# Substitutions in a nanobody directed at a bacterial UspA domain-containing protein

A phenylalanine on a helix of the target, a bacterial UspA domain-containing protein, lay at the centre of the binding site. Histidine and serine flanked it, and the N-terminal methionine and an acidic patch lay nearby.

Target sequence: MKILVGYDGTNAAKEALNLVKMHAKSFGATVDIVTSMEKGTENERERIEQAERGLEWAKSLFEDDNLECNTHLLIRGLAPGEDLVQFAEENQVDEIVVGVKRRSKVGKLLMGSTAQFIILQASCPVVSVK

Starting binder, a 116-residue nanobody: QLQLVESGGGLVQAGGSMRLSCAASGSTLGYLAGWHRQAPGKQRELVAAILNGRTNYDDSVKGRFTISRDNTKNTVYLQMNSLKVEDTAVYYCARPDFLDPGTLYWGQGTQVTVSS

Backbone model:
């Protein structure tokens, strides 16, 4: 039983980690924490190092509960939504959890293009967390 | 409003078998459900879980217990075989709250007592 969580360092992604921790602990799942990066910037090394530190921090949240947790930084030339859906299929993920951001006070009805893509294209249950 | 109701508990001799049921009402059981147990003086612990047909078991019950569900009856089951005195506990079913992610719905529990 495997849960995928998308992580981009936002507060919504941090809340997604908290939900995943509860699901993994309560139902005995392993966790994959995934950050997706597109290529094409001159500062890729610095951004890669920052992303790796972010994933190390995210993984540390699972250490106190003895949960099996793996981190993945994906640099595969895919948009983040496509990358997460493809990773979930390749690894037979059973649940995807993503953070969603508000666009405005009215924008509670709007979510980012990454979250929309995952919700529409994933073949497993998707949980969105605000 | 979702309610989870466990049934099927009782007294059984060691080596015996028992089947627990958890019927959901007010909403669907959903894609993720599990059984937990709490022995006297111990913390509540996971026994078994089911997600879309994929199952997970605590090591202490592997090969003896089987989780399954019947979506037409909105019910999750725990078949318990080769019962041991150590299996004595209150058994609870649980699933996530769709309207408040990060919380669980729990049943009231059913007592299982295994005598030697």

All structures and binding effects described here were predicted by computation, not measured. Numbering runs sequentially along each chain and follows no antibody scheme.

Initially, binder residues Leu32, Leu46, Ala49, Pro96 and Leu104 surrounded target Phe27. Each trial altered the working design, meaning the best binder so far, and only improvements were carried forward.

## Trial 1: lysine in place of Thr103

Binder Thr103, in CDR3, only grazed target Met22. When lysine was introduced, predicted binding held steady. Lysine made equally little contact, suggesting that the position was too peripheral for its charge to matter.

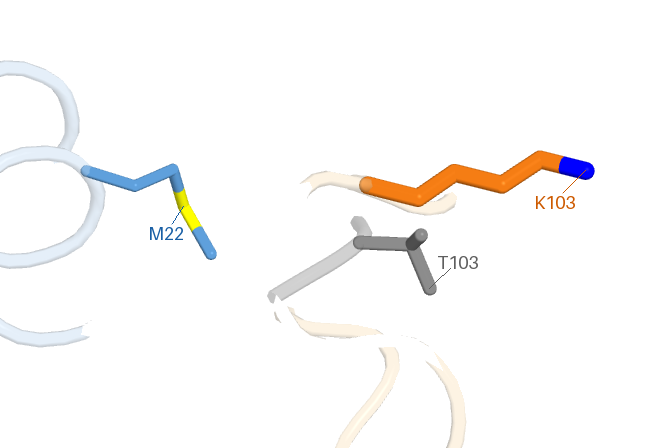
Lysine (orange, new) in place of Thr103 (gray, old), beside target Met22 (blue). Throughout, dashed lines are the polar contacts of just the one model drawn; the text follows the consensus of the predictions, so the two can differ.

## Trial 2: isoleucine in place of Asn56, leucine in place of Arg95

Binder Asn56, in CDR2, hydrogen-bonded to the backbone of target Phe27 and Gly28, while Arg95, in CDR3, brushed Phe27. The variant was flagged as a probably looser binder in the predictions.

Ile56 rested on target Met1, but its side chain could form no hydrogen bonds. Binder Leu46 also left target Ser26, and binder Arg54 left Met1. The missing bonds were a plausible cause, although neither substitution was tested alone.

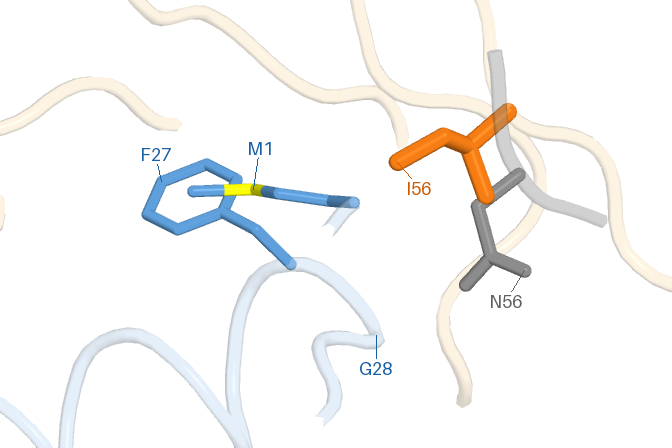
Isoleucine in place of Asn56, with target Met1, Phe27 and Gly28.

## Trial 3: histidine in place of Tyr31, glycine in place of Leu51

Binder Tyr31, in CDR1, hydrogen-bonded to target Glu95 and lay against Pro125. Leu51, in CDR2, touched target Met1 and Asp94. Together, the substitutions probably made no difference to modelled binding.

His31 preserved the tyrosine's contacts, while Gly51 gave up most of the leucine's. New hydrogen bonds, from the binder's Asn52 backbone to target Asp94 and from binder Arg54 to the target's Gln92 backbone, may have compensated.

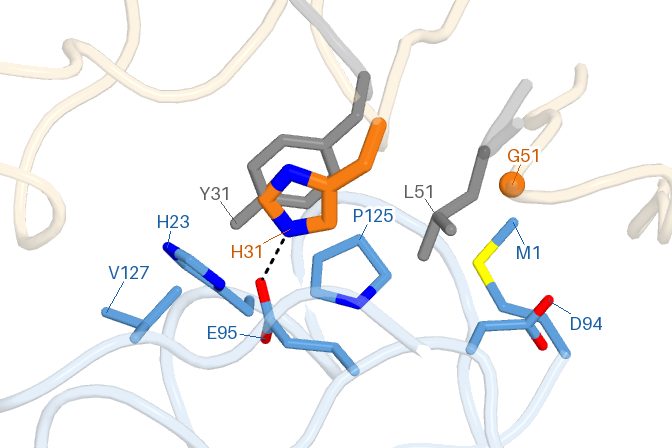
Histidine in place of Tyr31 and glycine in place of Leu51, with target Met1, Asp94, Glu95 and Pro125.

## Trial 4: lysine in place of Arg54

Binder Arg54, in CDR2, formed a salt bridge with target Asp94 and leaned on Met1. Lysine was predicted to leave the binder about equally potent. It kept the salt bridge but not the Met1 contact, which therefore seemed dispensable for this residue.

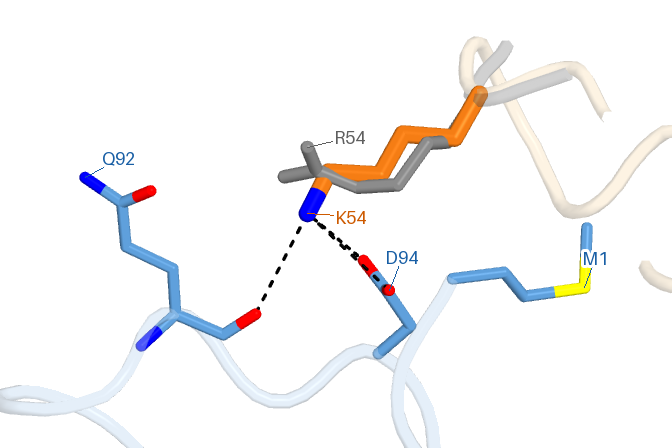
Lysine in place of Arg54, with target Met1, Gln92 and Asp94.

## Trial 5: tryptophan in place of both Ala49 and Ala94

Binder Ala49, in CDR2, sat against target Phe27, which Ala94, in CDR3, only just reached. The computed interaction suffered greatly. The variant could not be placed reliably on the target, so its contacts were unknown. The bulky indole rings probably crowded the space that Phe27 had occupied.

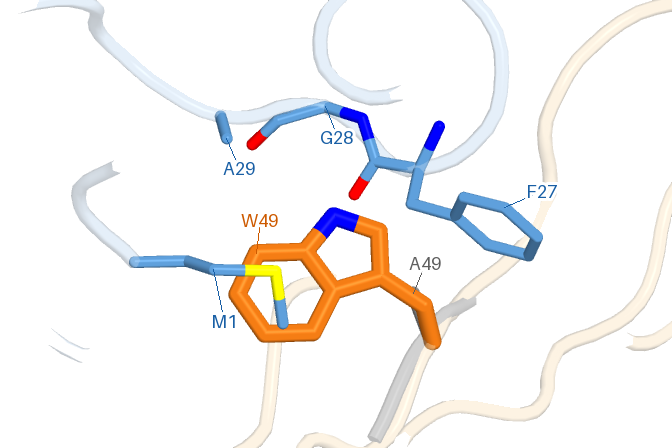
Tryptophan in place of Ala49, overlaid on the earlier design's pose, with target Met1, Phe27, Gly28 and Ala29.

## Trial 6: isoleucine in place of Leu51, lysine in place of Arg95

Binder Leu51 contacted target Met1 and Asp94, and binder Arg95 skimmed target Phe27. The variant was predicted to be a better binder and became the working design.

Both new residues kept their predecessors' contacts, while binder Arg54 lost its contact with Met1. The contacts did not explain the gain, and neither substitution could be credited alone.

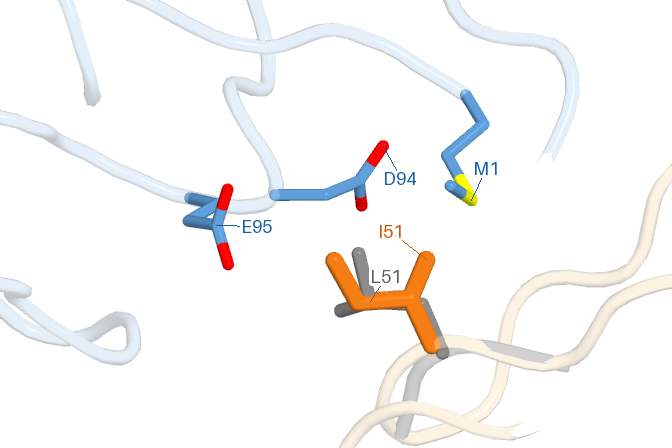
Isoleucine in place of Leu51, with target Met1, Asp94 and Glu95.

## Trial 7: isoleucine in place of Leu32, valine in place of Thr103

Binder Leu32, in CDR1, lay against target His23 and Phe27, and binder Thr103 grazed target Met22. When both substitutions were introduced, predicted binding stayed about level.

Ile32 kept Phe27 but lost His23, and Val103 remained peripheral. New contacts from binder Arg54 and Asn56 to target Met1 may have offset the loss.

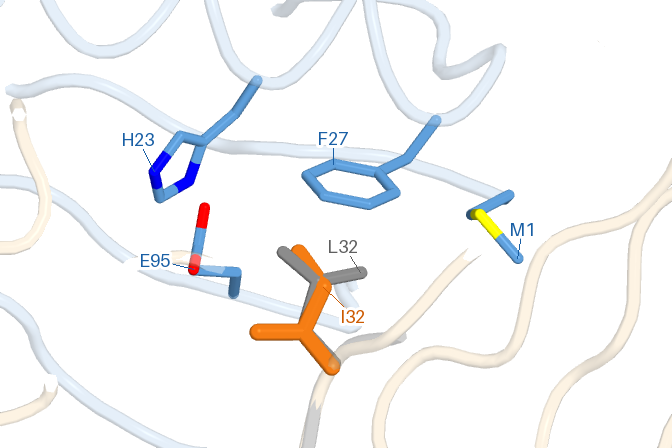
Isoleucine in place of Leu32, with target Met1, His23, Phe27 and Glu95.

## Trial 8: leucine in place of Tyr31, tryptophan in place of Ala49

Binder Tyr31 engaged target Glu95 and Pro125, and binder Ala49 abutted target Phe27. The predictions flagged this variant as far looser than the working design.

No dependable bound arrangement emerged. Leucine could not supply the hydrogen bond to Glu95, but Trp49, shared with trial 5, also made crowding a likely cause.

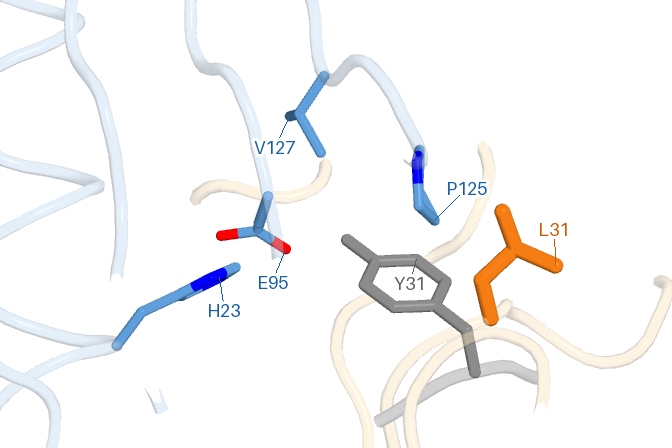
Leucine in place of Tyr31, with target His23, Glu95, Pro125 and Val127.

## Trial 9: lysine in place of Thr103

This substitution recurred in a binder now carrying Ile51 and Lys95, where Thr103 still only brushed target Met22. It probably made no difference to computed binding. Lysine again scarcely reached Met22, consistent with a tolerant position at the rim.

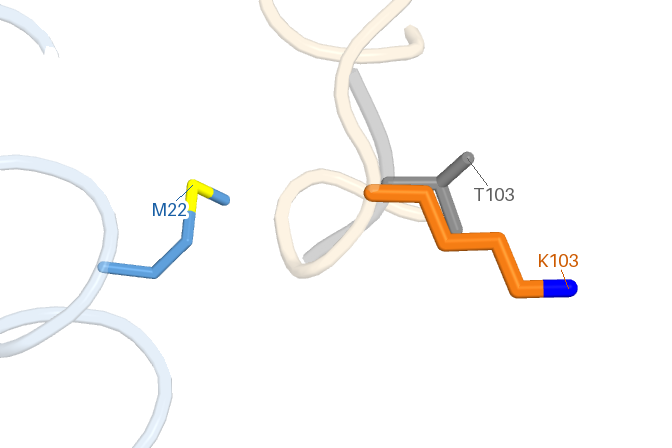
Lysine in place of Thr103, beside target Met22.

## Trial 10: leucine in place of Ile51, lysine in place of Asn56

Binder Ile51 touched target Met1 and Asp94, while binder Asn56 hydrogen-bonded to the target backbone at Phe27 and Gly28. The pair was expected to render the binder less potent.

Leu51 added a contact with target Glu95, and Lys56 bonded only to Gly28. Undoing part of trial 6, or setting a long, charged side chain against this backbone, could have caused the decline.

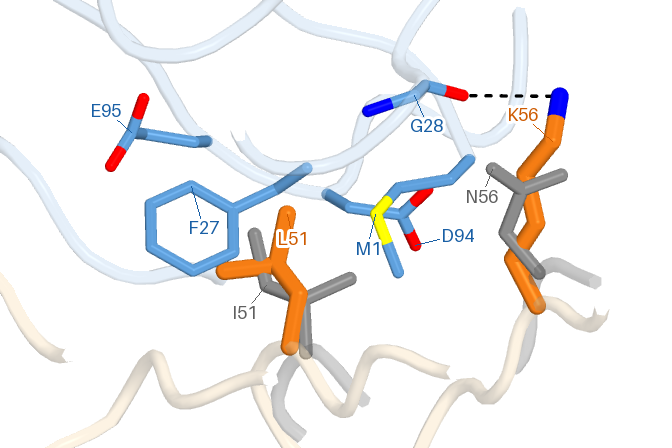
Leucine in place of Ile51 and lysine in place of Asn56, with target Met1, Phe27, Gly28, Asp94 and Glu95.

## Trial 11: tryptophan in place of Ala49, leucine in place of Pro101

Binder Ala49 adjoined target Phe27. Pro101, in CDR3, touched target Leu19 and Val127, and its backbone hydrogen-bonded to target His23. The modelled interaction suffered severely.

As with every Trp49 variant, the position of the binder was uncertain. This pointed to excess bulk beside Phe27, although Trp49 was never tested alone.

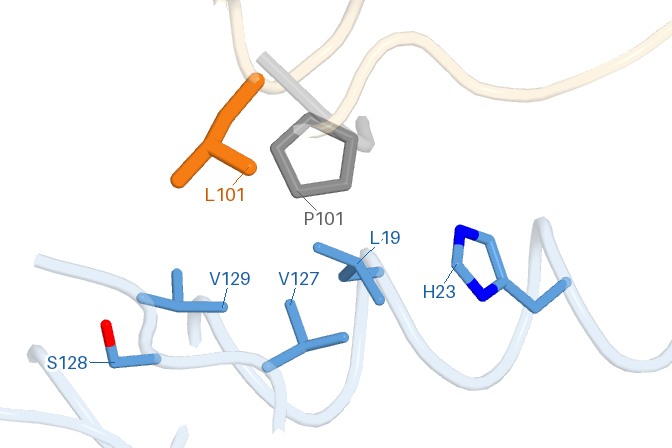
Leucine in place of Pro101, overlaid on the earlier design's pose, with target Leu19, His23 and Val127.

## Trial 12: tryptophan in place of Ala94

Binder Ala94 made only glancing contact with target Phe27. The tryptophan variant was predicted to be a far worse binder than the working design.

Trp94 reached target Ser26 and Phe27, but binder Leu32, Leu46 and Pro96 lost their respective contacts with target His23, Ser26 and Phe27. The large ring apparently wedged its neighbours away, costing more than it added.

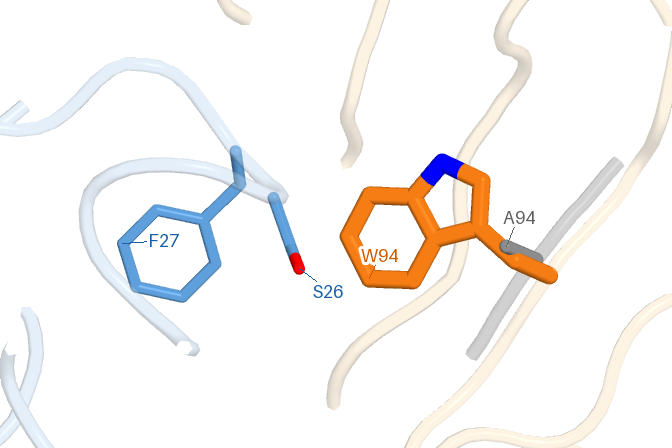
Tryptophan in place of Ala94, with target Ser26 and Phe27.

## Trial 13: histidine in place of Ile51, isoleucine in place of Lys95

Binder Ile51 rested on target Met1 and Asp94, and binder Lys95 grazed target Phe27. When both were replaced, predicted binding declined.

His51 kept those contacts and added a hydrogen bond to target Glu95, while Ile95 had no lasting contact. The cost of burying a polar ring, or a change in CDR3 shape, may have outweighed the new bond.

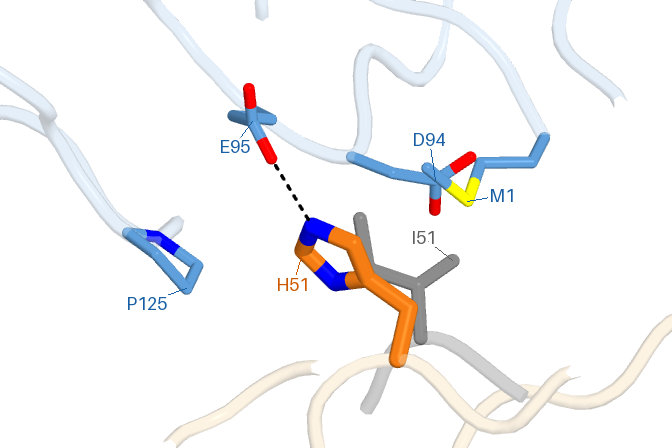
Histidine in place of Ile51, with target Met1, Asp94, Glu95 and Pro125.

## Trial 14: isoleucine in place of Ala49, methionine in place of Pro101

Binder Ala49 met target Phe27, and binder Pro101 met target Leu19, His23 and Val127. This variant was flagged as probably looser in the modelling.

Ile49 reached both Phe27 and target Met1, and Met101 kept the backbone bond to His23 but lost Leu19. Binder Leu32 no longer pressed against His23, nor binder His36 and Leu46 against target Ser26. Bulk at position 49 may have displaced the helix, though losing proline's rigidity could also have contributed.

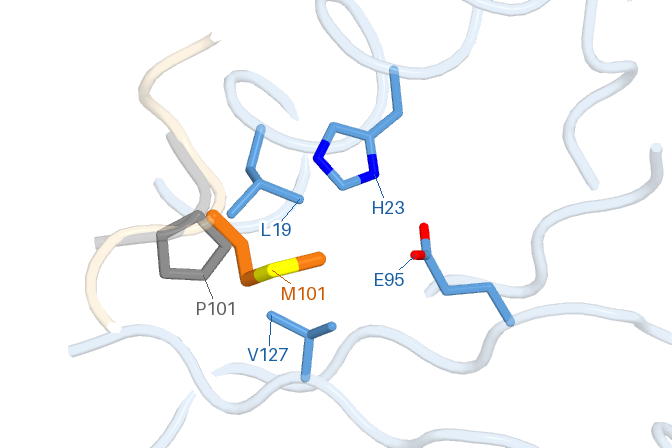
Methionine in place of Pro101, with target Leu19, His23, Glu95 and Val127.

## Trial 15: serine in place of Gly30, methionine in place of Leu32

In CDR1, Gly30 had no consistent target contact, while Leu32 touched target His23 and Phe27. The pair was predicted to improve binding, and both substitutions entered the working design.

Ser30 stayed off the target, and Met32 kept leucine's partners. Binder Ile51 gained Phe27, and binder Arg54 and Asn56 gained target Met1. However, Asn56 lost its bond to Phe27, and binder Pro101 lost target Leu19. Flexible methionine may have let CDR2 settle better, but an effect of serine on the loop could not be excluded.

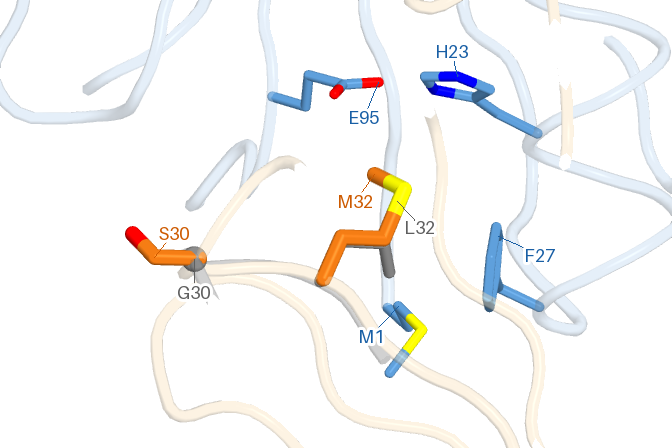
Methionine in place of Leu32 and serine in place of Gly30, with target Met1, His23, Phe27 and Glu95.

## Trial 16: tyrosine in place of Arg54, arginine in place of Pro96

Binder Arg54 touched target Met1 and formed a salt bridge with Asp94. Pro96, in CDR3, lay against target His23 and Phe27. The substitutions were expected to render the binder far less potent.

The complex could not be modelled with confidence. A large, charged residue beside Phe27 was a plausible cause, although tyrosine's share remained unknown.

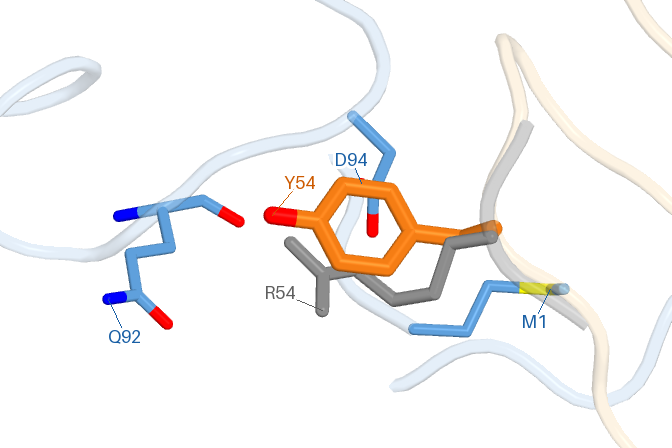
Tyrosine in place of Arg54, overlaid on the earlier design's pose, with target Met1, Gln92 and Asp94.

## Trial 17: serine in place of Arg54

Binder Arg54 still paired with target Asp94 and leaned on Met1. With serine there, the predicted interaction benefited, and the substitution was kept.

Ser54 retained Met1 and exchanged the salt bridge for a hydrogen bond to Asp94. Binder Ile51, Asn52 and Pro101 gained contacts with target Ile3, Asp94 and Leu19, respectively. Because lysine had been neutral, a short polar side chain may have helped by allowing a closer approach.

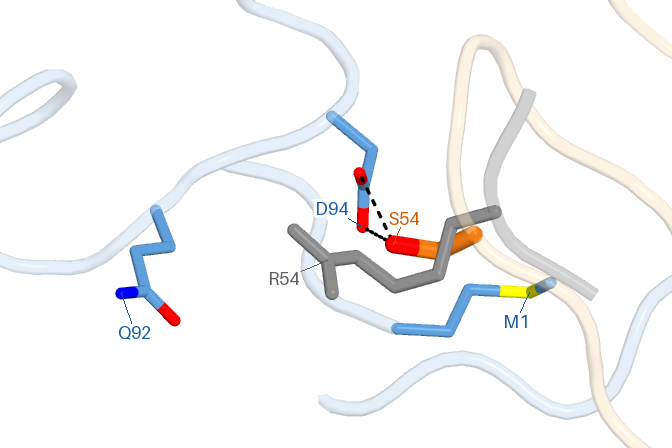
Serine in place of Arg54, with target Met1, Gln92 and Asp94.

## The final design

The best design came from trial 17 and differed from the start by Ser30, Met32, Ile51, Ser54 and Lys95. It was predicted to bind far better than the starting nanobody, and its interface was modelled with confidence.

Final sequence: QLQLVESGGGLVQAGGSMRLSCAASGSTLSYMAGWHRQAPGKQRELVAAIINGSTNYDDSVKGRFTISRDNTKNTVYLQMNSLKVEDTAVYYCAKPDFLDPGTLYWGQGTQVTVSS

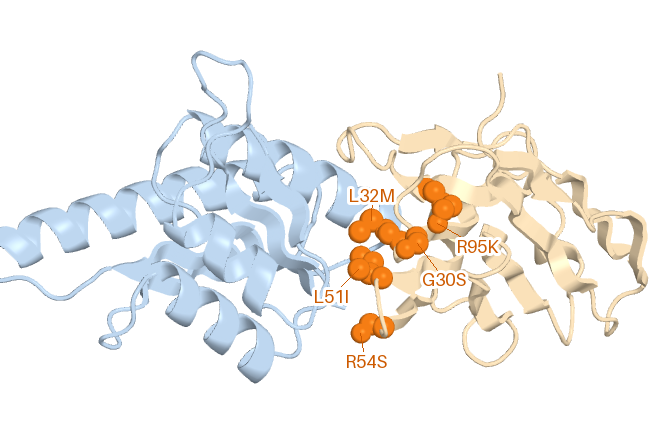
The final complex, with the target pale blue, the binder pale orange and side chains that differ from the start as orange spheres.

## What this target wanted from a binder

The predictions favored a snug, nonpolar enclosure for target Phe27, built from binder Met32, Leu46, Ala49, Ile51, Pro96 and Leu104. They favored small residues at binder positions 49 and 94: Trp94 alone was very damaging, and every variant that enlarged position 49 fared worse. Variants lacking binder Pro96 or Pro101 also declined, though always alongside another substitution.

Around this core, the favored design made hydrogen bonds from binder Tyr31 to target Glu95, from Ser54 to target Asp94, and from the Pro101 backbone to target His23. Binder His36 and Asn56 bonded to the target backbone at Ser26 and Gly28, and both variants that replaced Asn56 lost ground. At binder position 54, short, polar serine was preferred to arginine despite the lost salt bridge, while position 103 tolerated lysine or valine. Above all, the predictions argued against added bulk beside Phe27, even when it created new contacts.